Mutations in a minibinder against a Bacteroidota ankyrin repeat protein

The target was an ankyrin repeat domain-containing protein from Bacteroidota.

Target sequence: MKKPQRSKIKPLNYPVKVLVAWGEAISGNQKIRDWLIKNGYPELGLFCFALRNKEDAREWLMKNGYPHLMALINGGEGNEEAIKWLDKYKFHVMARMAEAIDGNKLAMRWLIDHNYRLFAVLAQKMKVVKDEIEDDNQDPHKISKE

Starting binder sequence: SELEEMLALMKLFSFMRKAIKAHKDGDSALEQKKIKQLRKVFPKISKDDQEFALDVFKAMNPDVYDKTFN

A model of the two together, with the target as the first chain:
Amino acid sequence: MKKPQRSKIKPLNYPVKVLVAWGEAISGNQKIRDWLIKNGYPELGLFCFALRNKEDAREWLMKNGYPHLMALINGGEGNEEAIKWLDKYKFHVMARMAEAIDGNKLAMRWLIDHNYRLFAVLAQKMKVVKDEIEDDNQDPHKISKE
Amino acid sequence: SELEEMLALMKLFSFMRKAIKAHKDGDSALEQKKIKQLRKVFPKISKDDQEFALDVFKAMNPDVYDKTFN
Repeated sequence: MKKPQRSKIKPLNYPVKVLVAWGEAISGNQKIRDWLIKNGYPELGLFCFALRNKEDAREWLMKNGYPHLMALINGGEGNEEAIKWLDKYKFHVMARMAEAIDGNKLAMRWLIDHNYRLFAVLAQKMKVVKDEIEDDNQDPHKISKE
Repeated sequence: SELEEMLALMKLFSFMRKAIKAHKDGDSALEQKKIKQLRKVFPKISKDDQEFALDVFKAMNPDVYDKTFN
């Protein structure tokens, strides 16, 4: 049985429709997140939990063959070794996404200039989530929210 | 084109989200406006993408799905 070989060009090998739905789940749509989990994309749905610091989801991604998704999260949180890891294993677009999530505007521009617009949108949505979590952690009135 | 398909999908999911929010808010005028916008975009995507979007939309909110396509 032949499987596609990994190439340096495609960081997330999913159909455009799946990536668009994933963007809605990343932004907080729990119904689409749960749909992804139940319909063949558990890694994309669990990514939404892992992005929001749920350790069970992070562990699941590592144990189930998705260290590149964890590296994207870790890199977006400022872990430069995760970004180097992504580049080492030819996940170059995901490395630029992680840099963009961490606030690197040149990386965001690189994605747009190289026709990775959907991945730029996804990175921006992930950045919004991480920024909101950071703001909530600095605001004690938001600690008890769901 | 692939770009046109991507942009249509992004608009479609945005209209689905906004129609559902209007429905939950009880804003029938805004809900109908977003449903009309959704219907305009839906034929612009491929048949395979339409089937995918319907499955997701039904899971997101079956009531708004039924108003839009039934």

All structures and binding outcomes here were predicted by computer, and none was measured in an experiment.

The first candidate carried L7Y and F52Y. The binder's Leu7, on helix 1, had no lasting contact with the target, while Phe52, on helix 3, lay against the target's Lys17, Val18, Ala21 and Trp35. The calculation strongly disfavored the pair, and the starting design remained the reference. No reliable binding mode emerged. The added hydroxyl at 52 may have suited those largely nonpolar surroundings poorly, though the mutations were not separated.

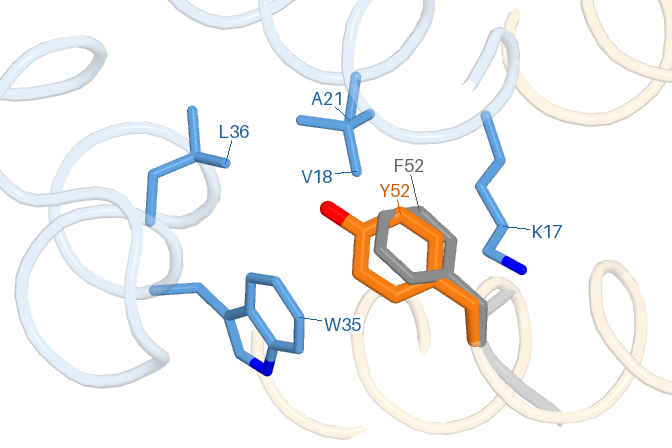
F52Y overlaid on the reference pose, with the old side chain in gray, the new one in orange, and target Lys17, Val18, Ala21, Trp35 and Leu36 in blue. Dashes in these pictures mark polar contacts in a single prediction; the discussion ignores those that don't recur across predictions.

D55F replaced a helix 3 aspartate that rested on the target's Trp35. It was predicted to weaken binding greatly. The binder could not be placed with confidence, perhaps because there was too little room for another ring beside the tryptophan.

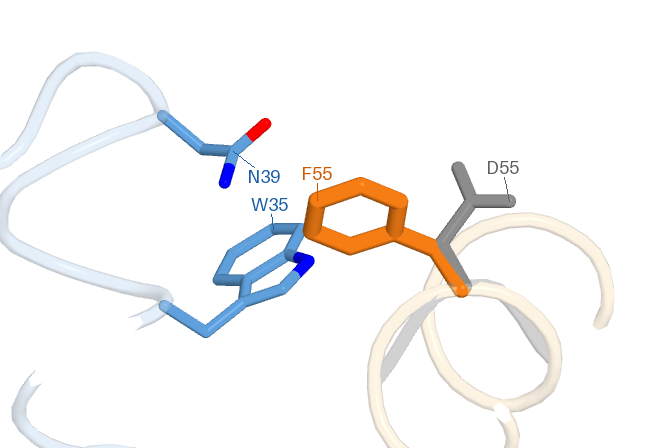
D55F overlaid on the reference pose, with target Trp35 and Asn39.

The next candidate changed the same neighbor of target Trp35 with D55S, and added D63E at a helix 4 position without steady target contact. It was predicted to bind more tightly and became the reference. Binder Ser55 still lay against Trp35 and now formed a hydrogen bond to it, while Glu63 stayed off the target. A small, neutral side chain plausibly suited the indole better than a carboxylate, although D63E could also have contributed.

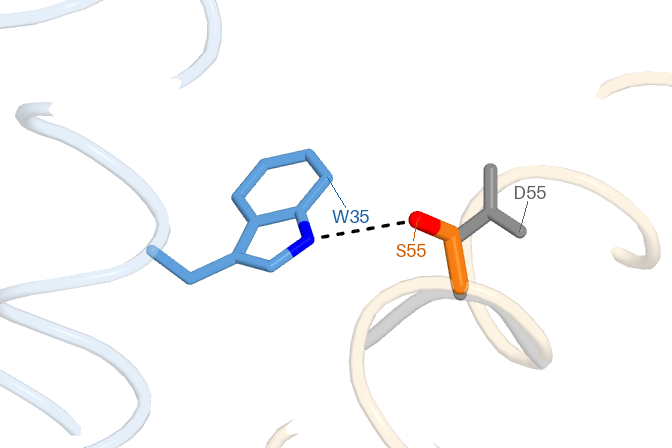
D55S beside target Trp35.

E2Q and V56S came together. The binder's Glu2, on helix 1, only grazed target Val16, whereas Val56, on helix 3, packed against target Ile32 and Trp35. Predicted binding was much weaker than for the reference, and no dependable complex was found. The likelier cause was the exchange of valine's nonpolar surface for a hydroxyl beside hydrophobic target residues.

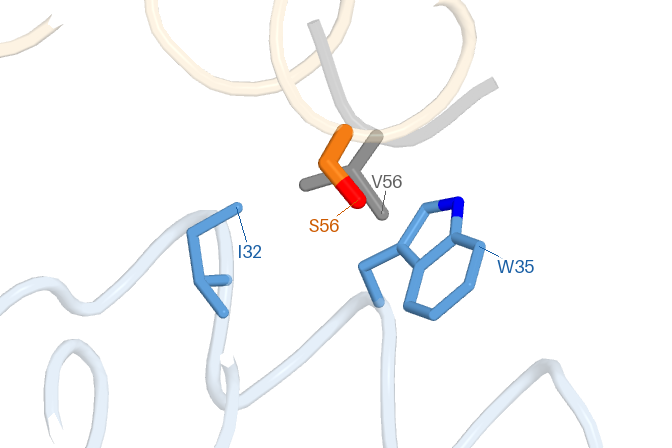
V56S with target Ile32 and Trp35.

Another candidate combined R17Y with V56L. The binder's Arg17, on helix 1, formed a salt bridge with target Glu24, and Val56 sat on target Ile32 and Trp35. The combination was disfavored by the calculation. Leu56 kept the valine's partners, but Tyr17 gave up the salt bridge and merely brushed target Asn29. Along helix 1, Met6 and Leu9 lost target Val16, Glu5 gained it, and Met10 lost target Val121. This suggested a shift in how the helix sat, which either mutation might have caused.

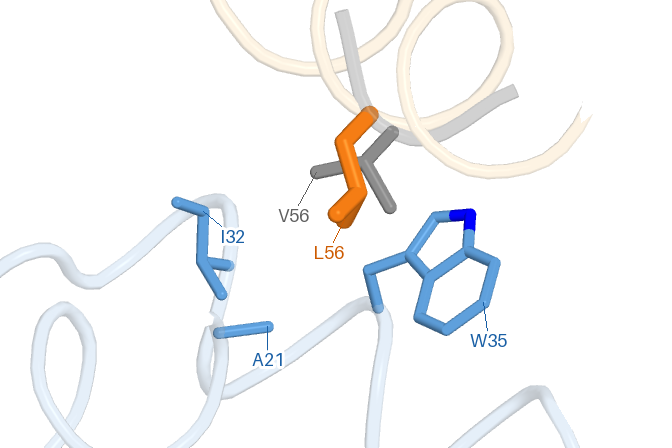
V56L with target Ala21, Ile32 and Trp35.

S1N and L3N altered the binder's N-terminal loop and the start of helix 1, where neither original residue steadily touched the target. The calculation favored this candidate, and both mutations were carried forward. Neither asparagine engaged the target, though binder Glu5 now packed against target Val16. A subtle adjustment of the helix end was possible, but the contacts offered no firm explanation.

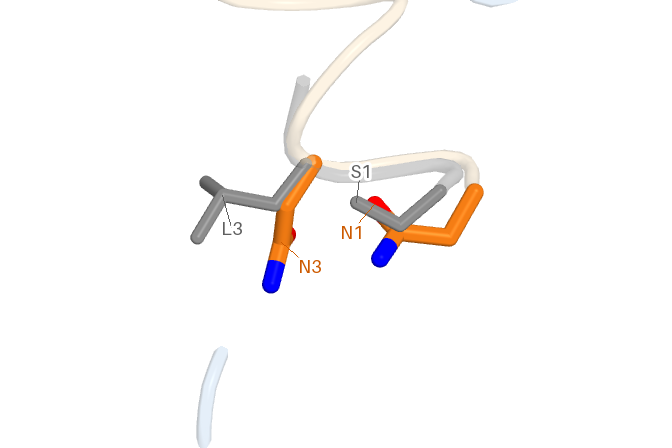
S1N and L3N, with no target residue near enough to be drawn.

K67S shortened a helix 4 lysine that had no regular partner on the target. This candidate was predicted to bind far more weakly. Ser67 had no partner either, so the interface did not account for the result. An effect on the binder's own fold was conceivable, since serine supports a helix less well than lysine.

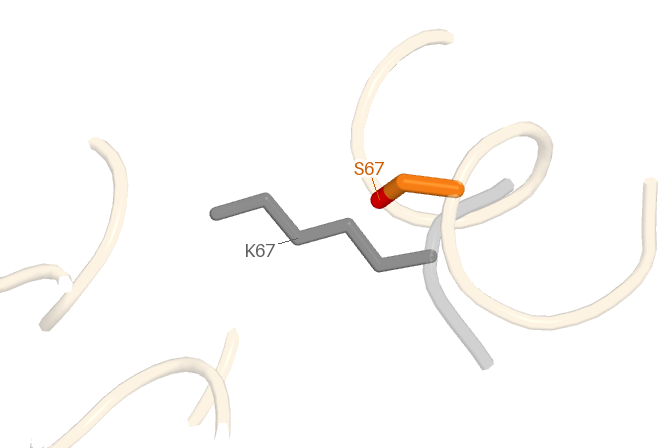
K67S, with no target residue near enough to be drawn.

M10V and A59S changed helices 1 and 3 at once. The binder's Met10 reached target Val20 and Val121, and Ala59 leaned on target Trp35. Together the mutations were strongly disfavored by the calculation. Val10 retained Val20 but lost Val121, Ser59 only skimmed target Lys31 and Trp35, and binder Glu5 came away from target Val16. Reduced nonpolar packing on either helix could have been responsible.

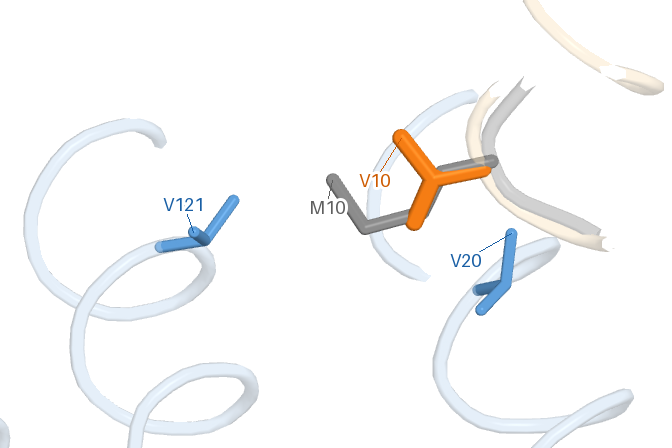
M10V with target Val20 and Val121.

L9F was then paired with F52Y. The binder's Leu9, on helix 1, contacted target Val16, Lys17 and Val20, while Phe52 sat among target Lys17, Val18, Ala21 and Trp35. The pair was predicted to weaken binding sharply and gave no trustworthy bound structure. Both candidates containing Tyr52 had now behaved alike, which cast suspicion on its hydroxyl, although the bulkier Phe9 may have done harm too.

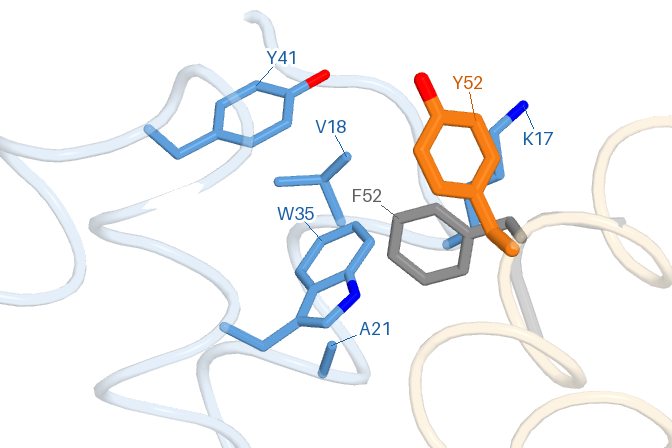
F52Y overlaid on the reference pose, with target Lys17, Val18, Ala21, Trp35 and Tyr41.

F52E, made alone, put an acid in place of the ring that touched target Lys17, Val18, Ala21 and Trp35. The calculation disfavored it heavily and left the binder's position uncertain. Even with a lysine nearby, a charged side chain was apparently a poor substitute for a broad hydrophobic surface.

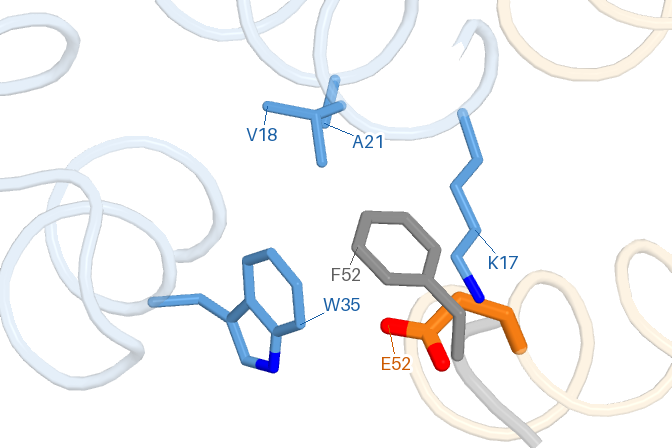
F52E with target Lys17, Val18, Ala21 and Trp35.

A53L enlarged a helix 3 alanine that made no consistent contact with the target. The mutation was predicted to strengthen binding and joined the reference. Leu53 made no such contact either, leaving the gain without a direct explanation. It may have improved packing within the binder and steadied the helix bearing Phe52 and Val56.

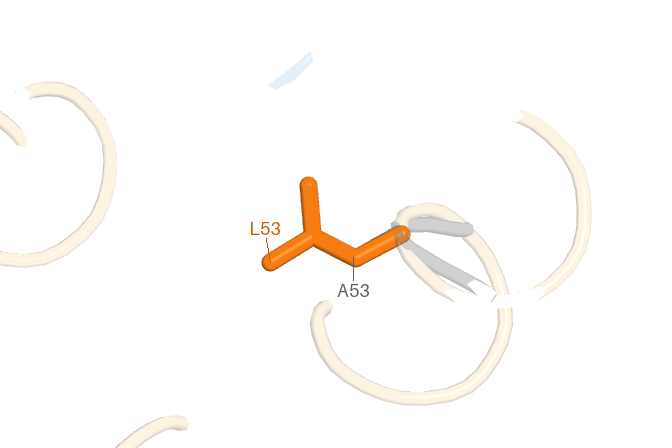
A53L, with no target residue near enough to be drawn.

The following candidate carried L7W and M60L. The binder's Leu7 by now lightly touched target Arg117, and Met60, on helix 3, rested on target Ile32. Much weaker binding was predicted. Trp7 remained marginal against Arg117, while Leu60 packed against target Lys31 and Ile32 and made a backbone hydrogen bond to Lys31. Elsewhere, binder Ser55 lost its packing on target Trp35, and binder Lys24 came close to target Lys31. That loss and the repulsion between lysines may have outweighed the new contacts.

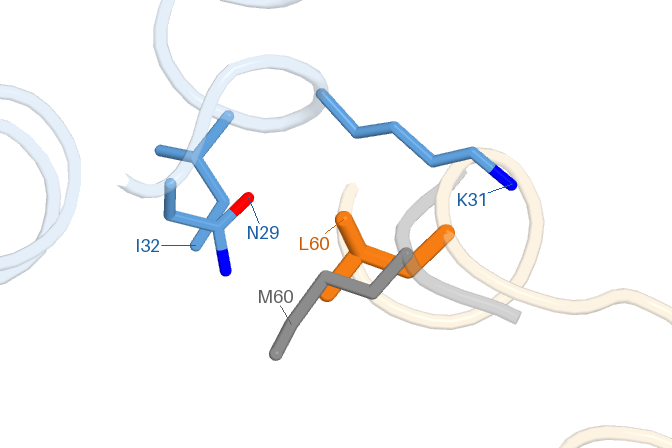
M60L with target Asn29, Lys31 and Ile32.

F52D returned to the binder phenylalanine lying against target Lys17, Val18, Ala21 and Trp35. It was strongly disfavored by the calculation. Asp52 packed against Lys17 and formed a salt bridge with it, but lost the other partners. The ion pair seemingly could not repay the lost hydrophobic packing, in keeping with the glutamate result.

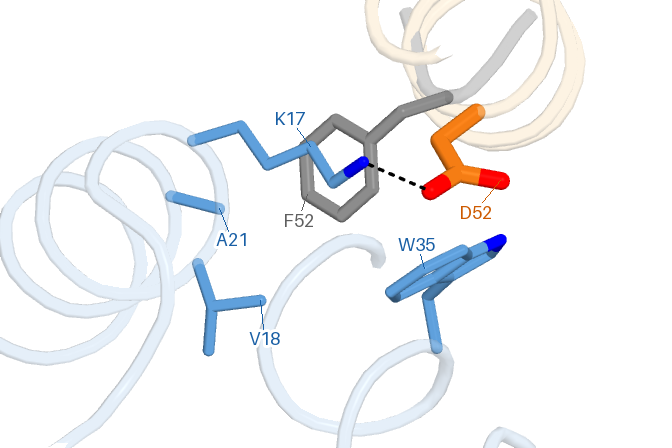
F52D with target Lys17, Val18, Ala21 and Trp35.

E5K and D48Y replaced two binder acids: Glu5 on helix 1, which lay against target Val16, and Asp48 on helix 3, which just reached target Lys17. This candidate was predicted to bind more weakly. Lys5 only grazed Val16, and Tyr48 held no steady contact. Besides loosening these contacts, the mutations made the binder more positive, which may have been unhelpful near the target's lysines.

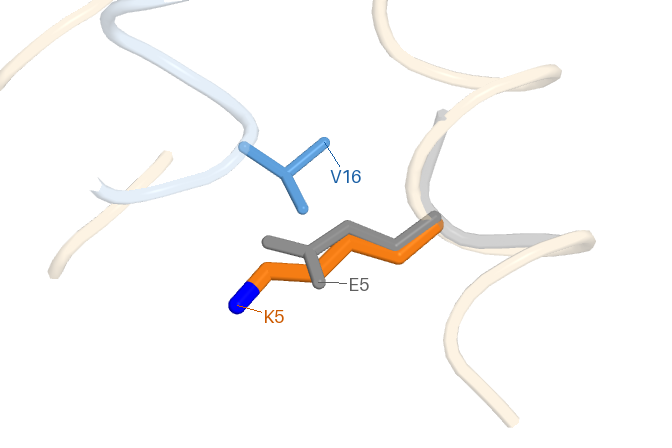
E5K beside target Val16.

R17G and S55P changed the binder arginine that paired with target Glu24 and the serine that hydrogen-bonded to target Trp35. Predicted binding was essentially unchanged, and the reference was kept. Gly17 made no lasting contact, while Pro55 packed against Trp35 without the hydrogen bond. Neither polar interaction therefore seemed indispensable, although opposing effects of the two mutations could have cancelled.

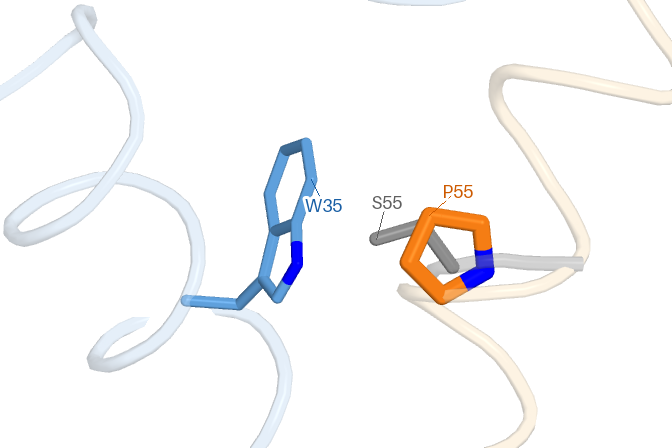
S55P beside target Trp35.

L9F and F13T both fell on helix 1. The binder's Leu9 touched target Val16, Lys17 and Val20, and Phe13 lay across target Val20, Ala21, Glu24 and Ile32. The mutations were predicted to weaken binding by a wide margin, and no convincing complex was obtained. Threonine probably could not fill the space left by the ring at 13, and a new ring at 9 may have crowded its neighbors, but their shares could not be separated.

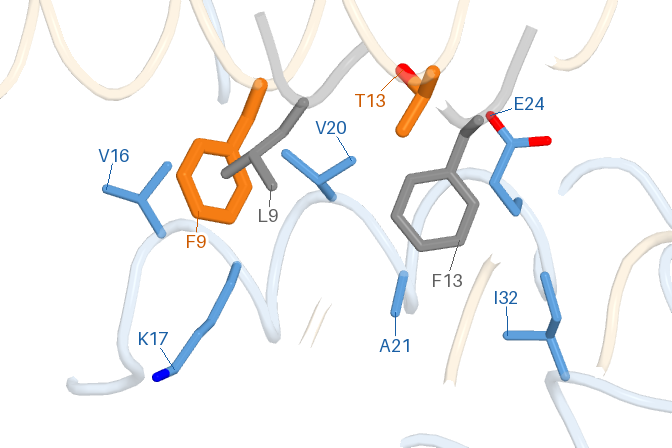
L9F and F13T with target Val16, Lys17, Val20, Ala21, Glu24 and Ile32.

The best design overall was the reference established by A53L, which also carried S1N, L3N, D55S and D63E. It was predicted to bind much more tightly than the starting design, and its interface was modelled with confidence.

Final binder sequence: NENEEMLALMKLFSFMRKAIKAHKDGDSALEQKKIKQLRKVFPKISKDDQEFLLSVFKAMNPEVYDKTFN

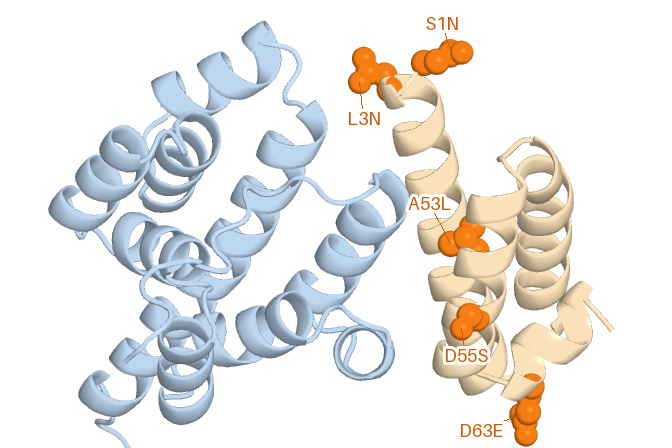
The whole final complex, with the target in pale blue, the binder in pale orange, and the side chains that differ from the start as orange spheres.

Taken together, the predictions favored a binder that laid a hydrophobic face, formed by helices 1 and 3, over the target's Val16, Val18, Val20, Ala21, Ile32 and Trp35. The clearest preference was for phenylalanine at binder position 52. Paired mutations also argued, less directly, for keeping the binder's leucine at 9, long methionine at 10, aromatic ring at 13 and compact, nonpolar valine at 56. Binder Met6 and Met60 extended this face, the former to target Arg117 and Leu118 and the latter to target Ile32.

At the rim, the calculation preferred a small, uncharged residue at binder position 55, against target Trp35. Binder Glu5 packed against target Val16, and binder Asp49 and Arg17 formed salt bridges with target Lys17 and Glu24, respectively, although Asp49 was never varied and Arg17 appeared replaceable in one pairing. Away from the contacts, the predictions favored binder Leu53, the N-terminal asparagine pair and retention of Lys67. They argued against acids at 52 and a bulky ring at 55 and, more tentatively, against smaller or more polar side chains in the hydrophobic face and positive charge near the target's lysines.